# A helical minibinder against the ribosomal silencing factor RsfS

The binder covers a sheet face of RsfS from Candidatus Stercoripulliclostridium and the helical stretch beside it. This surface has an aromatic, hydrophobic center bordered by charged side chains.

Target sequence: MEALALTELIYKVLDDKQGGDIEVVELGQSEIADYFVIATGKNFNHVRALAEEVEDKLAAQGVLATRREGLREGRWVVIDYDNVIVHIFSADTREFYCLEKLWKSRNTKSASDSKSE

Starting binder, 94 residues: NEDEELAKEAFKIAFLYPVLVVGLRKMVREGEISEKKAKKILKKARKYYKIGRKYPLGYEEGKPLPSKKEIEKAIKDKEMKKYAKMAQEFLESQ

Co-folded model of the target and the binder:
Amino acid sequence: MEALALTELIYKVLDDKQGGDIEVVELGQSEIADYFVIATGKNFNHVRALAEEVEDKLAAQGVLATRREGLREGRWVVIDYDNVIVHIFSADTREFYCLEKLWKSRNTKSASDSKSE
Amino acid sequence: NEDEELAKEAFKIAFLYPVLVVGLRKMVREGEISEKKAKKILKKARKYYKIGRKYPLGYEEGKPLPSKKEIEKAIKDKEMKKYAKMAQEFLESQ
């Protein structure tokens, strides 16, 4: 599956499962970009549920993660799909560390700020 | 305060590890670096990622910062700074 198509699928899965502040970060400027998909869970149970739902829905499409970390703690889960990496934070972790500053050079609006659907 | 700033720096550096993973994979695909060398870099860089994973919510006001000396050493490490800079450049080249 192409990286952008996979990103769009992951976004929808997270949104359907009530993921908060979902943001897509494009890494690279070519037609073959890599992506981060960043979302927030309300608490550690919701973070784990979001991560499991992403894995379940993608596995149904034949897409398997090469690595997953942080699921047990439910504070910062990383799911590695090679050219798309999913980050799911607990709300307190995301807010405290102010991570959006790391990618300020991006000129794409945050999905969490402009979500209408 | 100093402990809060240190915690934020350690976690930011840890977050740059997944960025480094993506960036090094891209360099391998483009023939700029061998797979063996990329794996060696990631193995060395994983240390600061592990610090951030031990400490994703470790800072609390009024409590001692866990592993403070380890964090301070990692931030000052020349190799650590090199890998963090590489990752930041990958992120900013977007």

Binder helix 1 lies across target Phe36, Trp76 and His87 and extends to Asp34 and Asp80. Helix 2 meets target Glu69, Arg75, Trp76 and Tyr97.

All structures and effects described here come from computation, not from experiment. Each mutant is built on and compared with the best design so far, called the reference. Substitutions are always in the binder.

## 1. P18N, K63L

Pro18 in helix 1 rests against target His87, while loop residue Lys63 has no stable partner. Predicted binding goes up, and this mutant becomes the reference. Asn18 keeps the His87 contact and adds a hydrogen bond to target Arg67. That bond is a plausible cause, though Leu63, still off the interface, is not tested separately.

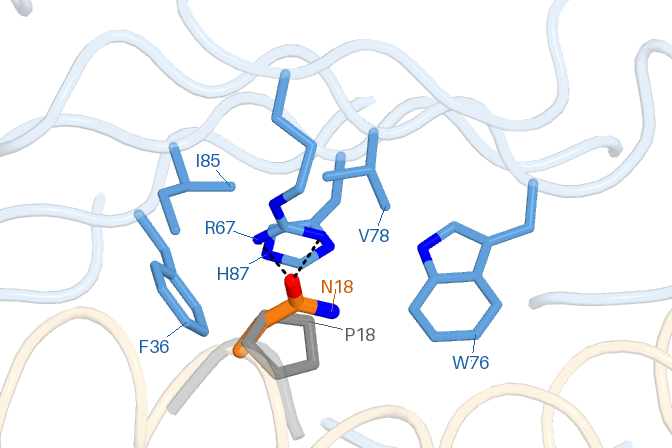
P18N, with the old side chain gray, the new one orange, and target residues including Arg67 and His87 blue. The close-ups each come from a single predicted structure, whose polar contacts are dashed; some don't hold up in repeat predictions, and the text doesn't count them.

## 2. K26S, R53A, P56L

Lys26 hydrogen-bonds to target Ser30, and Pro56 touches target Tyr97. Arg53 lies against target Glu69 and Trp76, bonding to the tryptophan's backbone. The combination is computed to be strongly unfavorable. No reliable pose emerges, so the cause is uncertain, but alanine cannot supply arginine's side-chain hydrogen bond.

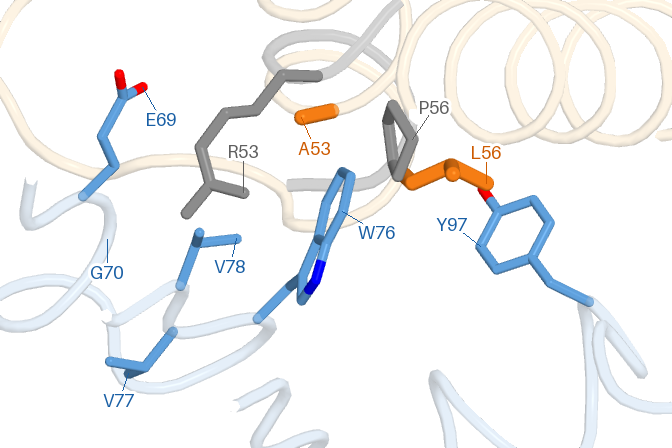
R53A and P56L overlaid on the reference pose, near target Glu69, Trp76 and Tyr97.

## 3. P66L, I71L

Neither Pro66, in a loop, nor Ile71, in helix 3, engages the target. Predicted binding is essentially preserved, and the reference stands. Both leucines also stay off the interface, which probably explains the tolerance.

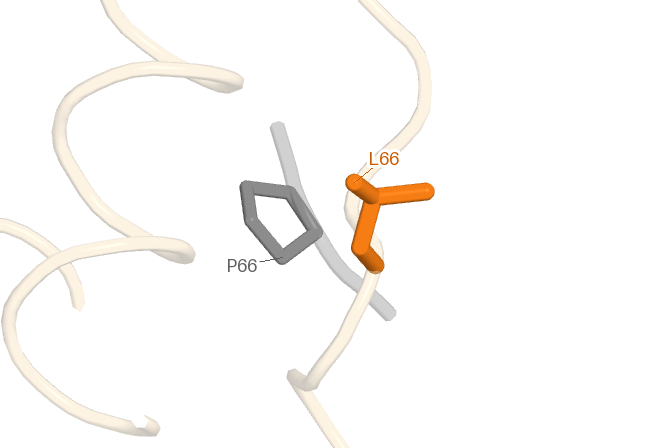
P66L, with no target residue near enough to draw.

## 4. F11L, V21I, R53N

Phe11 in helix 1 nestles among target Trp76, Phe89, Thr93, Tyr97 and Leu99. Val21 grazes target Arg67 and Asp80, and Arg53 holds target Trp76. Affinity is predicted to be lost. Leu11 retains only Trp76 and Leu99, Asn53 gives up the backbone bond, and Ile21 remains marginal. The shorter side chains at 11 and 53 likely lack the necessary reach.

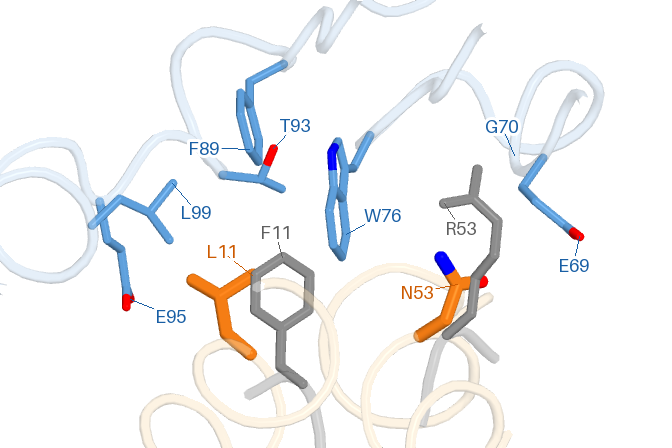
F11L and R53N near target Glu69, Trp76, Phe89 and Leu99.

## 5. P56L, L57N, Y59F

In helix 2, Pro56 touches target Tyr97, Leu57 skims target Glu73, Arg75 and Trp76, and Tyr59 has no lasting contact. Modelled binding goes up, making this the new reference.

Leu56 spans target Trp76 and Tyr97, Asn57 meets target Glu73, and Phe59 reaches target Phe96. Binder Glu60 also gains contact with target Arg75 and a hydrogen bond to Tyr97, although binder Tyr49 loses its bond to target Glu69. Better coverage of the aromatic rings may explain the gain, but no single substitution can be credited.

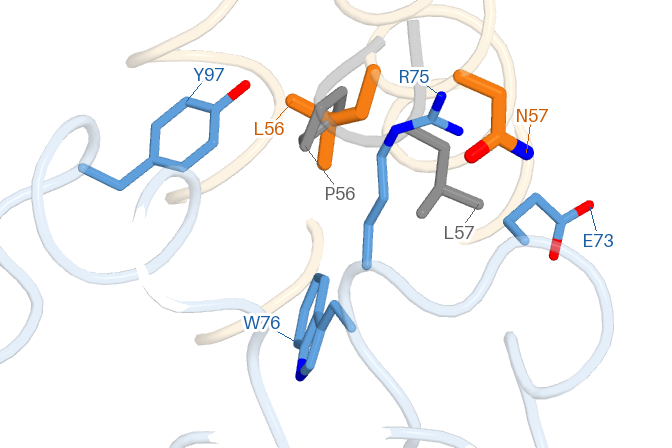
P56L and L57N near target Glu73, Arg75, Trp76 and Tyr97.

## 6. D3F, R46Y, P66L

Arg46 in helix 2 forms a salt bridge with target Glu69 but sits near the like-charged target Arg67. Asp3 and Pro66 are off the interface. The computed effect is negligible, so the reference stays. Tyr46 hydrogen-bonds to Glu69, as does binder Tyr49. These bonds and reduced repulsion may offset the missing bridge.

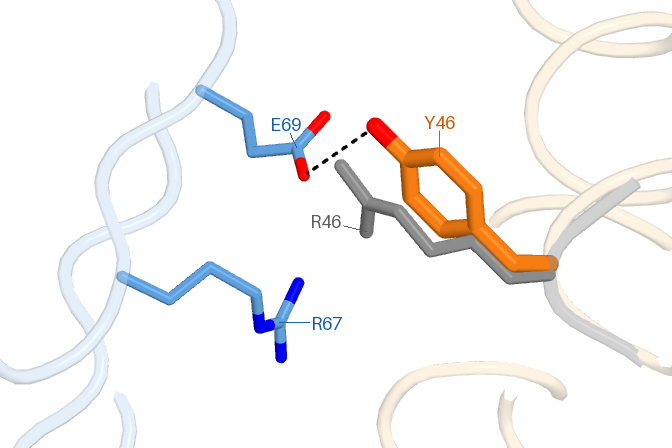
R46Y beside target Arg67 and Glu69.

## 7. E30K, R46Y

Glu30 in helix 1 has no stable partner, while Arg46 pairs with target Glu69. Predicted binding is impaired. Here Tyr46 only brushes Glu69, Lys30 hardly reaches target Ser30, and binder Glu60 loses its bond to target Tyr97. The salt bridge seems to go uncompensated.

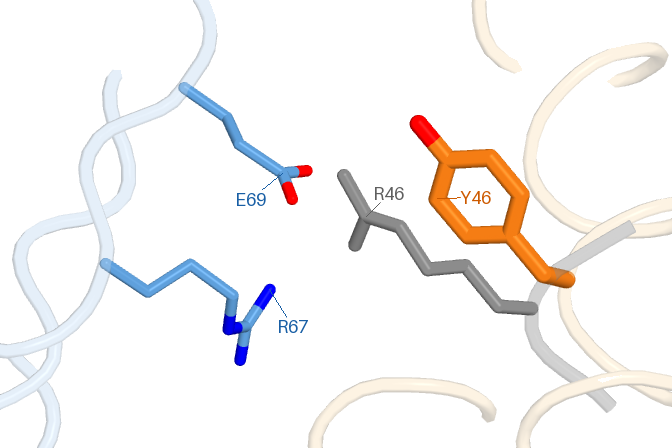
R46Y with target Arg67 and Glu69.

## 8. A14L, R25G, N57D

Ala14 sits against target Trp76, Arg25 bridges to target Asp80 and Asp82, and Asn57 touches target Glu73. Much of the predicted affinity is lost. Leu14 still meets Trp76, but Gly25 abandons both aspartates, and Asp57 and binder Glu61 place negative charge near Glu73. Lost attraction and added repulsion probably combine.

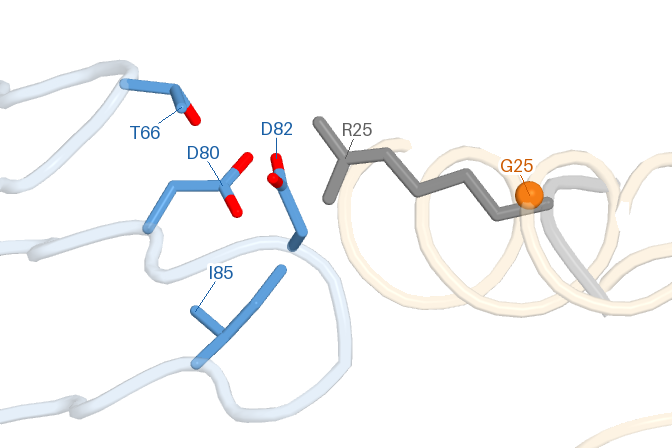
R25G near target Asp80, Asp82 and Ile85.

## 9. E30K, K82R

Glu30 and the helix 4 residue Lys82 make no persistent target contact. Predicted binding stays put, as does the reference. Neither replacement finds a partner, suggesting that the charge at position 30 matters little.

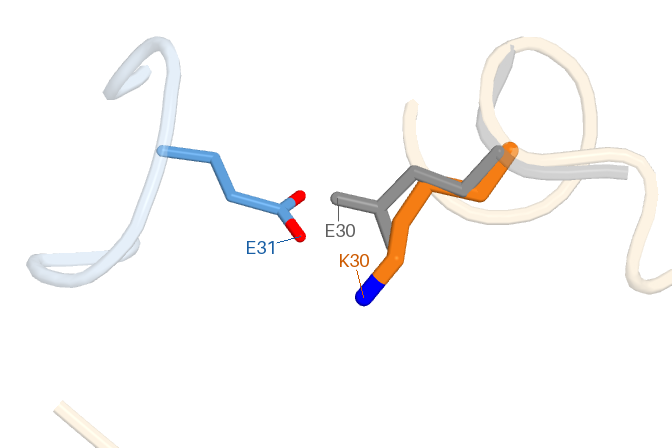
E30K near target Glu31.

## 10. D3F, R46Y

Asp3 is clear of the target, and Arg46 bridges to target Glu69. The pair is modelled as unfavorable. Phe3 finds no partner, Tyr46 scarcely reaches Glu69, and binder Glu60 and Glu61 lose their bonds to target Tyr97 and Arg75, respectively. Only the remote P66L separates this from mutant 6, and the contacts do not explain why it would matter.

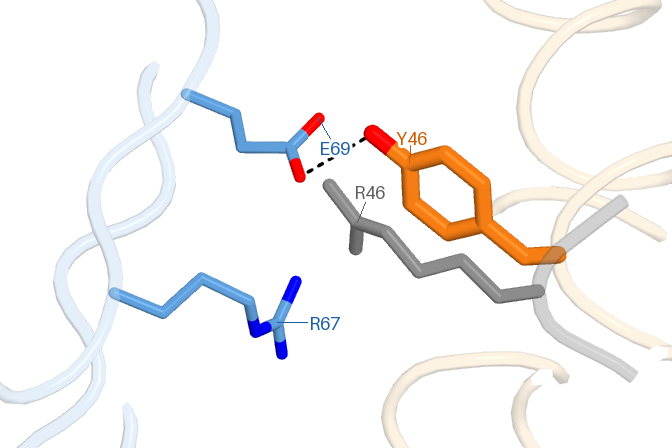
R46Y next to target Arg67 and Glu69.

## 11. K12S, R53M

Lys12 grazes target Leu102, while Arg53 lies along target Trp76 and bonds to its backbone. Binding is expected to be impaired. Ser12 remains peripheral, and Met53 keeps the packing without the bond. The link from binder Glu60 to target Tyr97 also disappears. Nonpolar bulk alone appears insufficient at 53.

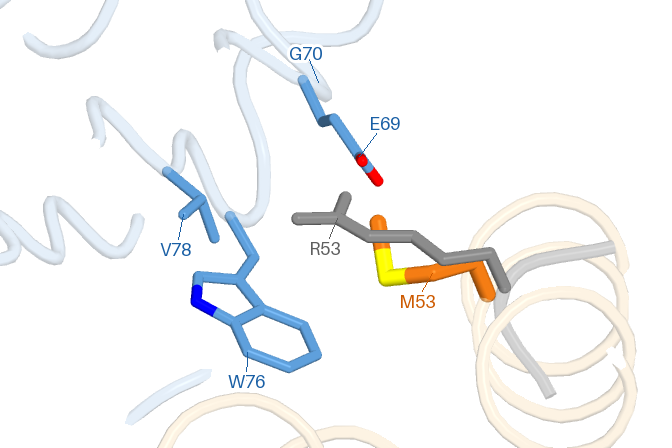
R53M near target Glu69, Gly70, Trp76 and Val78.

## 12. Y49F, E60F, E61L

Tyr49 leans on target Glu69. Glu60 and Glu61 form salt bridges with target Arg75, and Glu60 also bonds to target Tyr97. As a result of the substitutions, computed affinity is lost. Phe49 keeps its contact, Phe60 meets target Arg75, Phe96 and Tyr97, and Leu61 meets target Glu73 and Arg75. This packing apparently cannot replace the polar pairings.

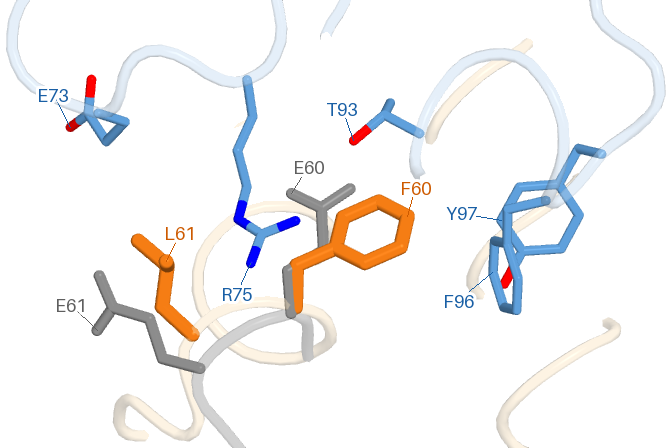
E60F and E61L near target Glu73, Arg75, Phe96 and Tyr97.

## 13. R46Y, Y48F

Arg46 pairs with target Glu69, whereas Tyr48 does not engage the target. No appreciable effect is predicted, and the reference is kept. Tyr46 hydrogen-bonds to Glu69, and binder Lys50 takes over the salt bridge. Across these mutants, tyrosine seems to break even only when its own bond forms.

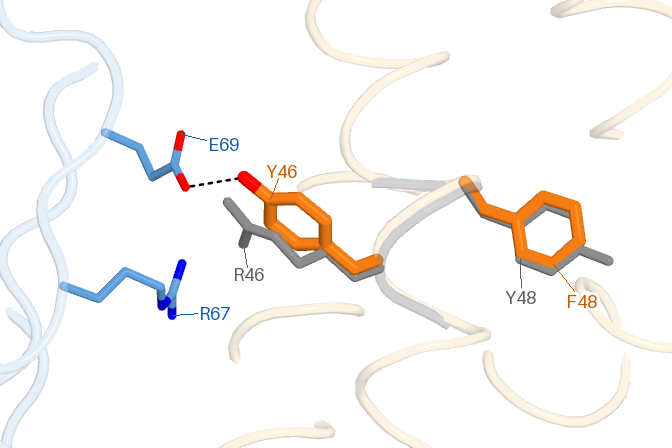
R46Y and Y48F with target Arg67 and Glu69.

## 14. F15V, N18F

Phe15 sits among target Phe36, Trp76, His87, Leu102 and Trp103, and Asn18 bonds to target Arg67. Predicted binding goes down sharply. Val15 no longer reaches Phe36 or His87. Phe18 covers both, along with more of the sheet, but forfeits the Arg67 bond. A ring at 18 seems a poor substitute for the original arrangement.

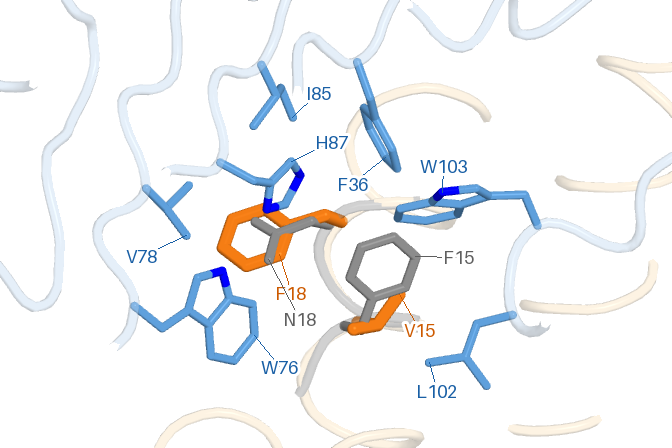
F15V and N18F among target Phe36, Trp76, His87 and Trp103.

## 15. R53H, F59H

Arg53 grips target Trp76, and Phe59 rests on target Phe96. The change is computed to be highly unfavorable. His53 touches Trp76 without the backbone bond, and His59 leaves the interface. Binder Glu60 and Glu61 also lose their bonds to the target, suggesting that this whole stretch loosens.

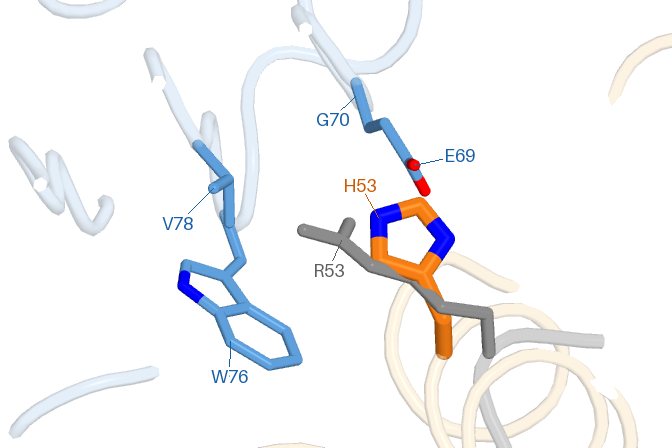
R53H near target Glu69, Gly70, Trp76 and Val78.

## 16. F11K, R25Y

Phe11 occupies the hydrophobic patch around target Trp76 and Leu99, while Arg25 pairs with target Asp80 and Asp82. Predicted binding is severely impaired, and the binder cannot be placed with confidence. Burying a charge while removing salt bridges is a plausible cause, though there are no contacts to confirm it.

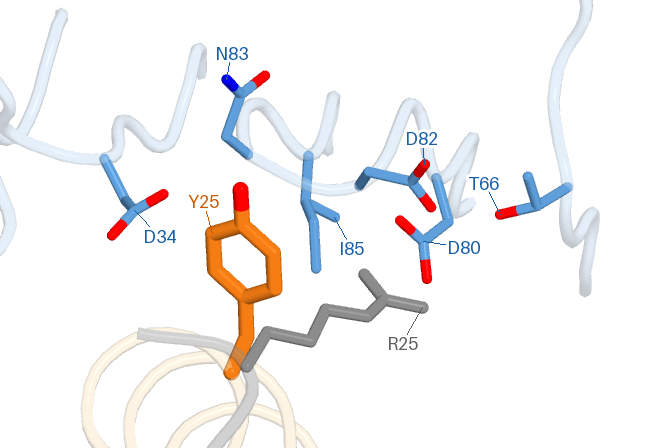
R25Y overlaid on the reference pose, near target Asp34, Asp80 and Asp82.

## 17. F15A, V19S, F59Y

Phe15 fills the aromatic center, Val19 touches target Phe36, and Phe59 meets target Phe96. Affinity is expected to be lost. Tyr59 keeps its contact, but Ala15 and Ser19 only skim the target, probably leaving the center underfilled.

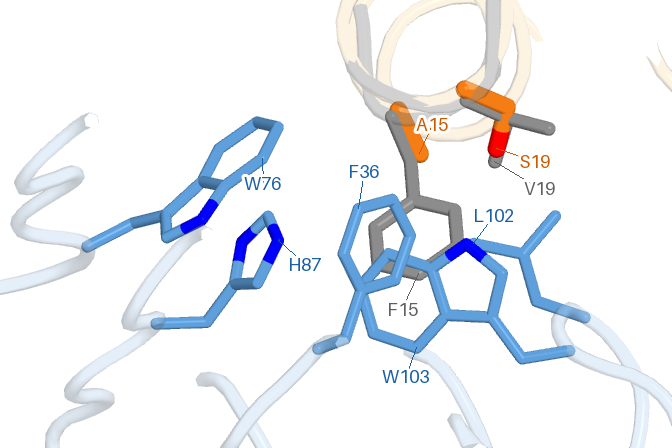
F15A and V19S near target Phe36, Trp76, Leu102 and Trp103.

## 18. A14Y, V19F, V21Q

Ala14 and Val19 lie against target Trp76 and Phe36, respectively, and Val21 brushes target Arg67, Asp80 and Ile85. Modelled binding falls steeply, with no dependable pose. Large rings may crowd the contact face of helix 1, but this remains conjecture.

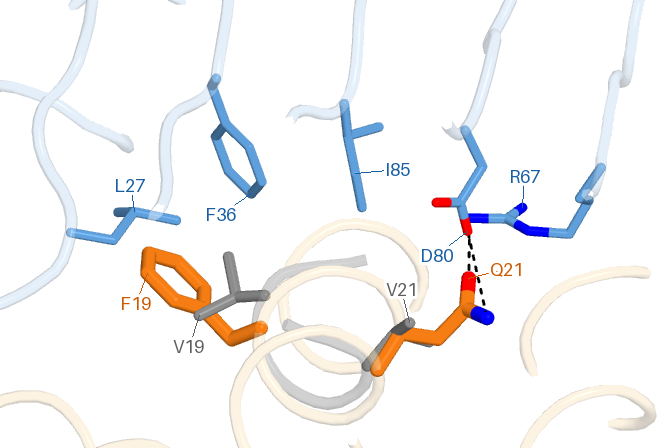
V19F and V21Q near target Leu27, Phe36, Arg67 and Asp80.

## 19. V19I, R53Q

Val19 contacts target Phe36, and Arg53 bonds to the backbone of target Trp76. Predicted binding is impaired. Ile19 and Gln53 keep their packing partners, but the backbone bond is gone, as is the bond from binder Glu60 to target Tyr97. This again suggests that position 53 benefits from arginine's long, hydrogen-donating side chain.

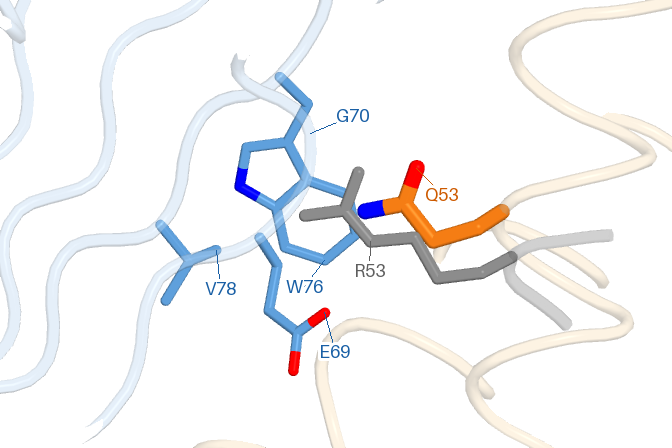
R53Q near target Glu69, Gly70, Trp76 and Val78.

## The final design and what the target favors

The best predicted binder is mutant 5, which carries P18N, P56L, L57N, Y59F and K63L relative to the start.

Final sequence: NEDEELAKEAFKIAFLYNVLVVGLRKMVREGEISEKKAKKILKKARKYYKIGRKYLNGFEEGLPLPSKKEIEKAIKDKEMKKYAKMAQEFLESQ

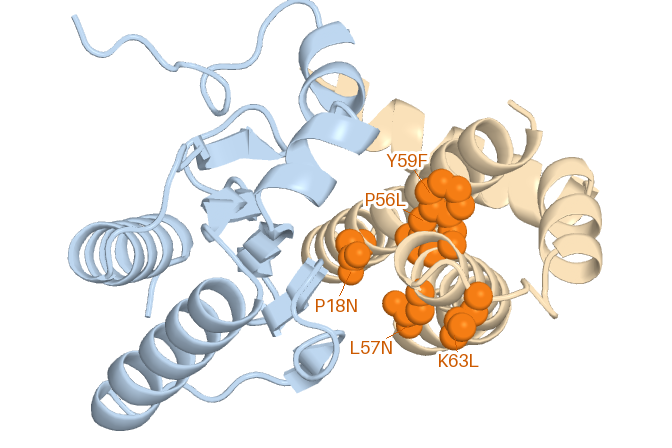
The final complex, with the target pale blue, the binder pale orange and the substituted side chains as orange spheres.

Because substitutions come in groups, the preferences of individual positions are inferred. At the hydrophobic center, the predictions favor phenylalanines at binder positions 11 and 15, flanked by compact Ala14 and Val19. Binder Leu56 and Phe59 extend this nonpolar cover over target Trp76, Phe96 and Tyr97.

Around the center, they favor matched polar partners: Asn18 for target Arg67, Arg25 for target Asp80 and Asp82, Arg53 for the backbone of target Trp76, and Glu60 and Glu61 for target Arg75. Tyrosine at 46 offers no advantage over arginine, and changes confined to noncontacting positions do little.

The predictions argue against shrinking the central rings, burying charge at 11, placing large rings at 14 and 19, setting an acid beside target Glu73, or trading the surrounding salt bridges and hydrogen bonds for hydrophobic bulk.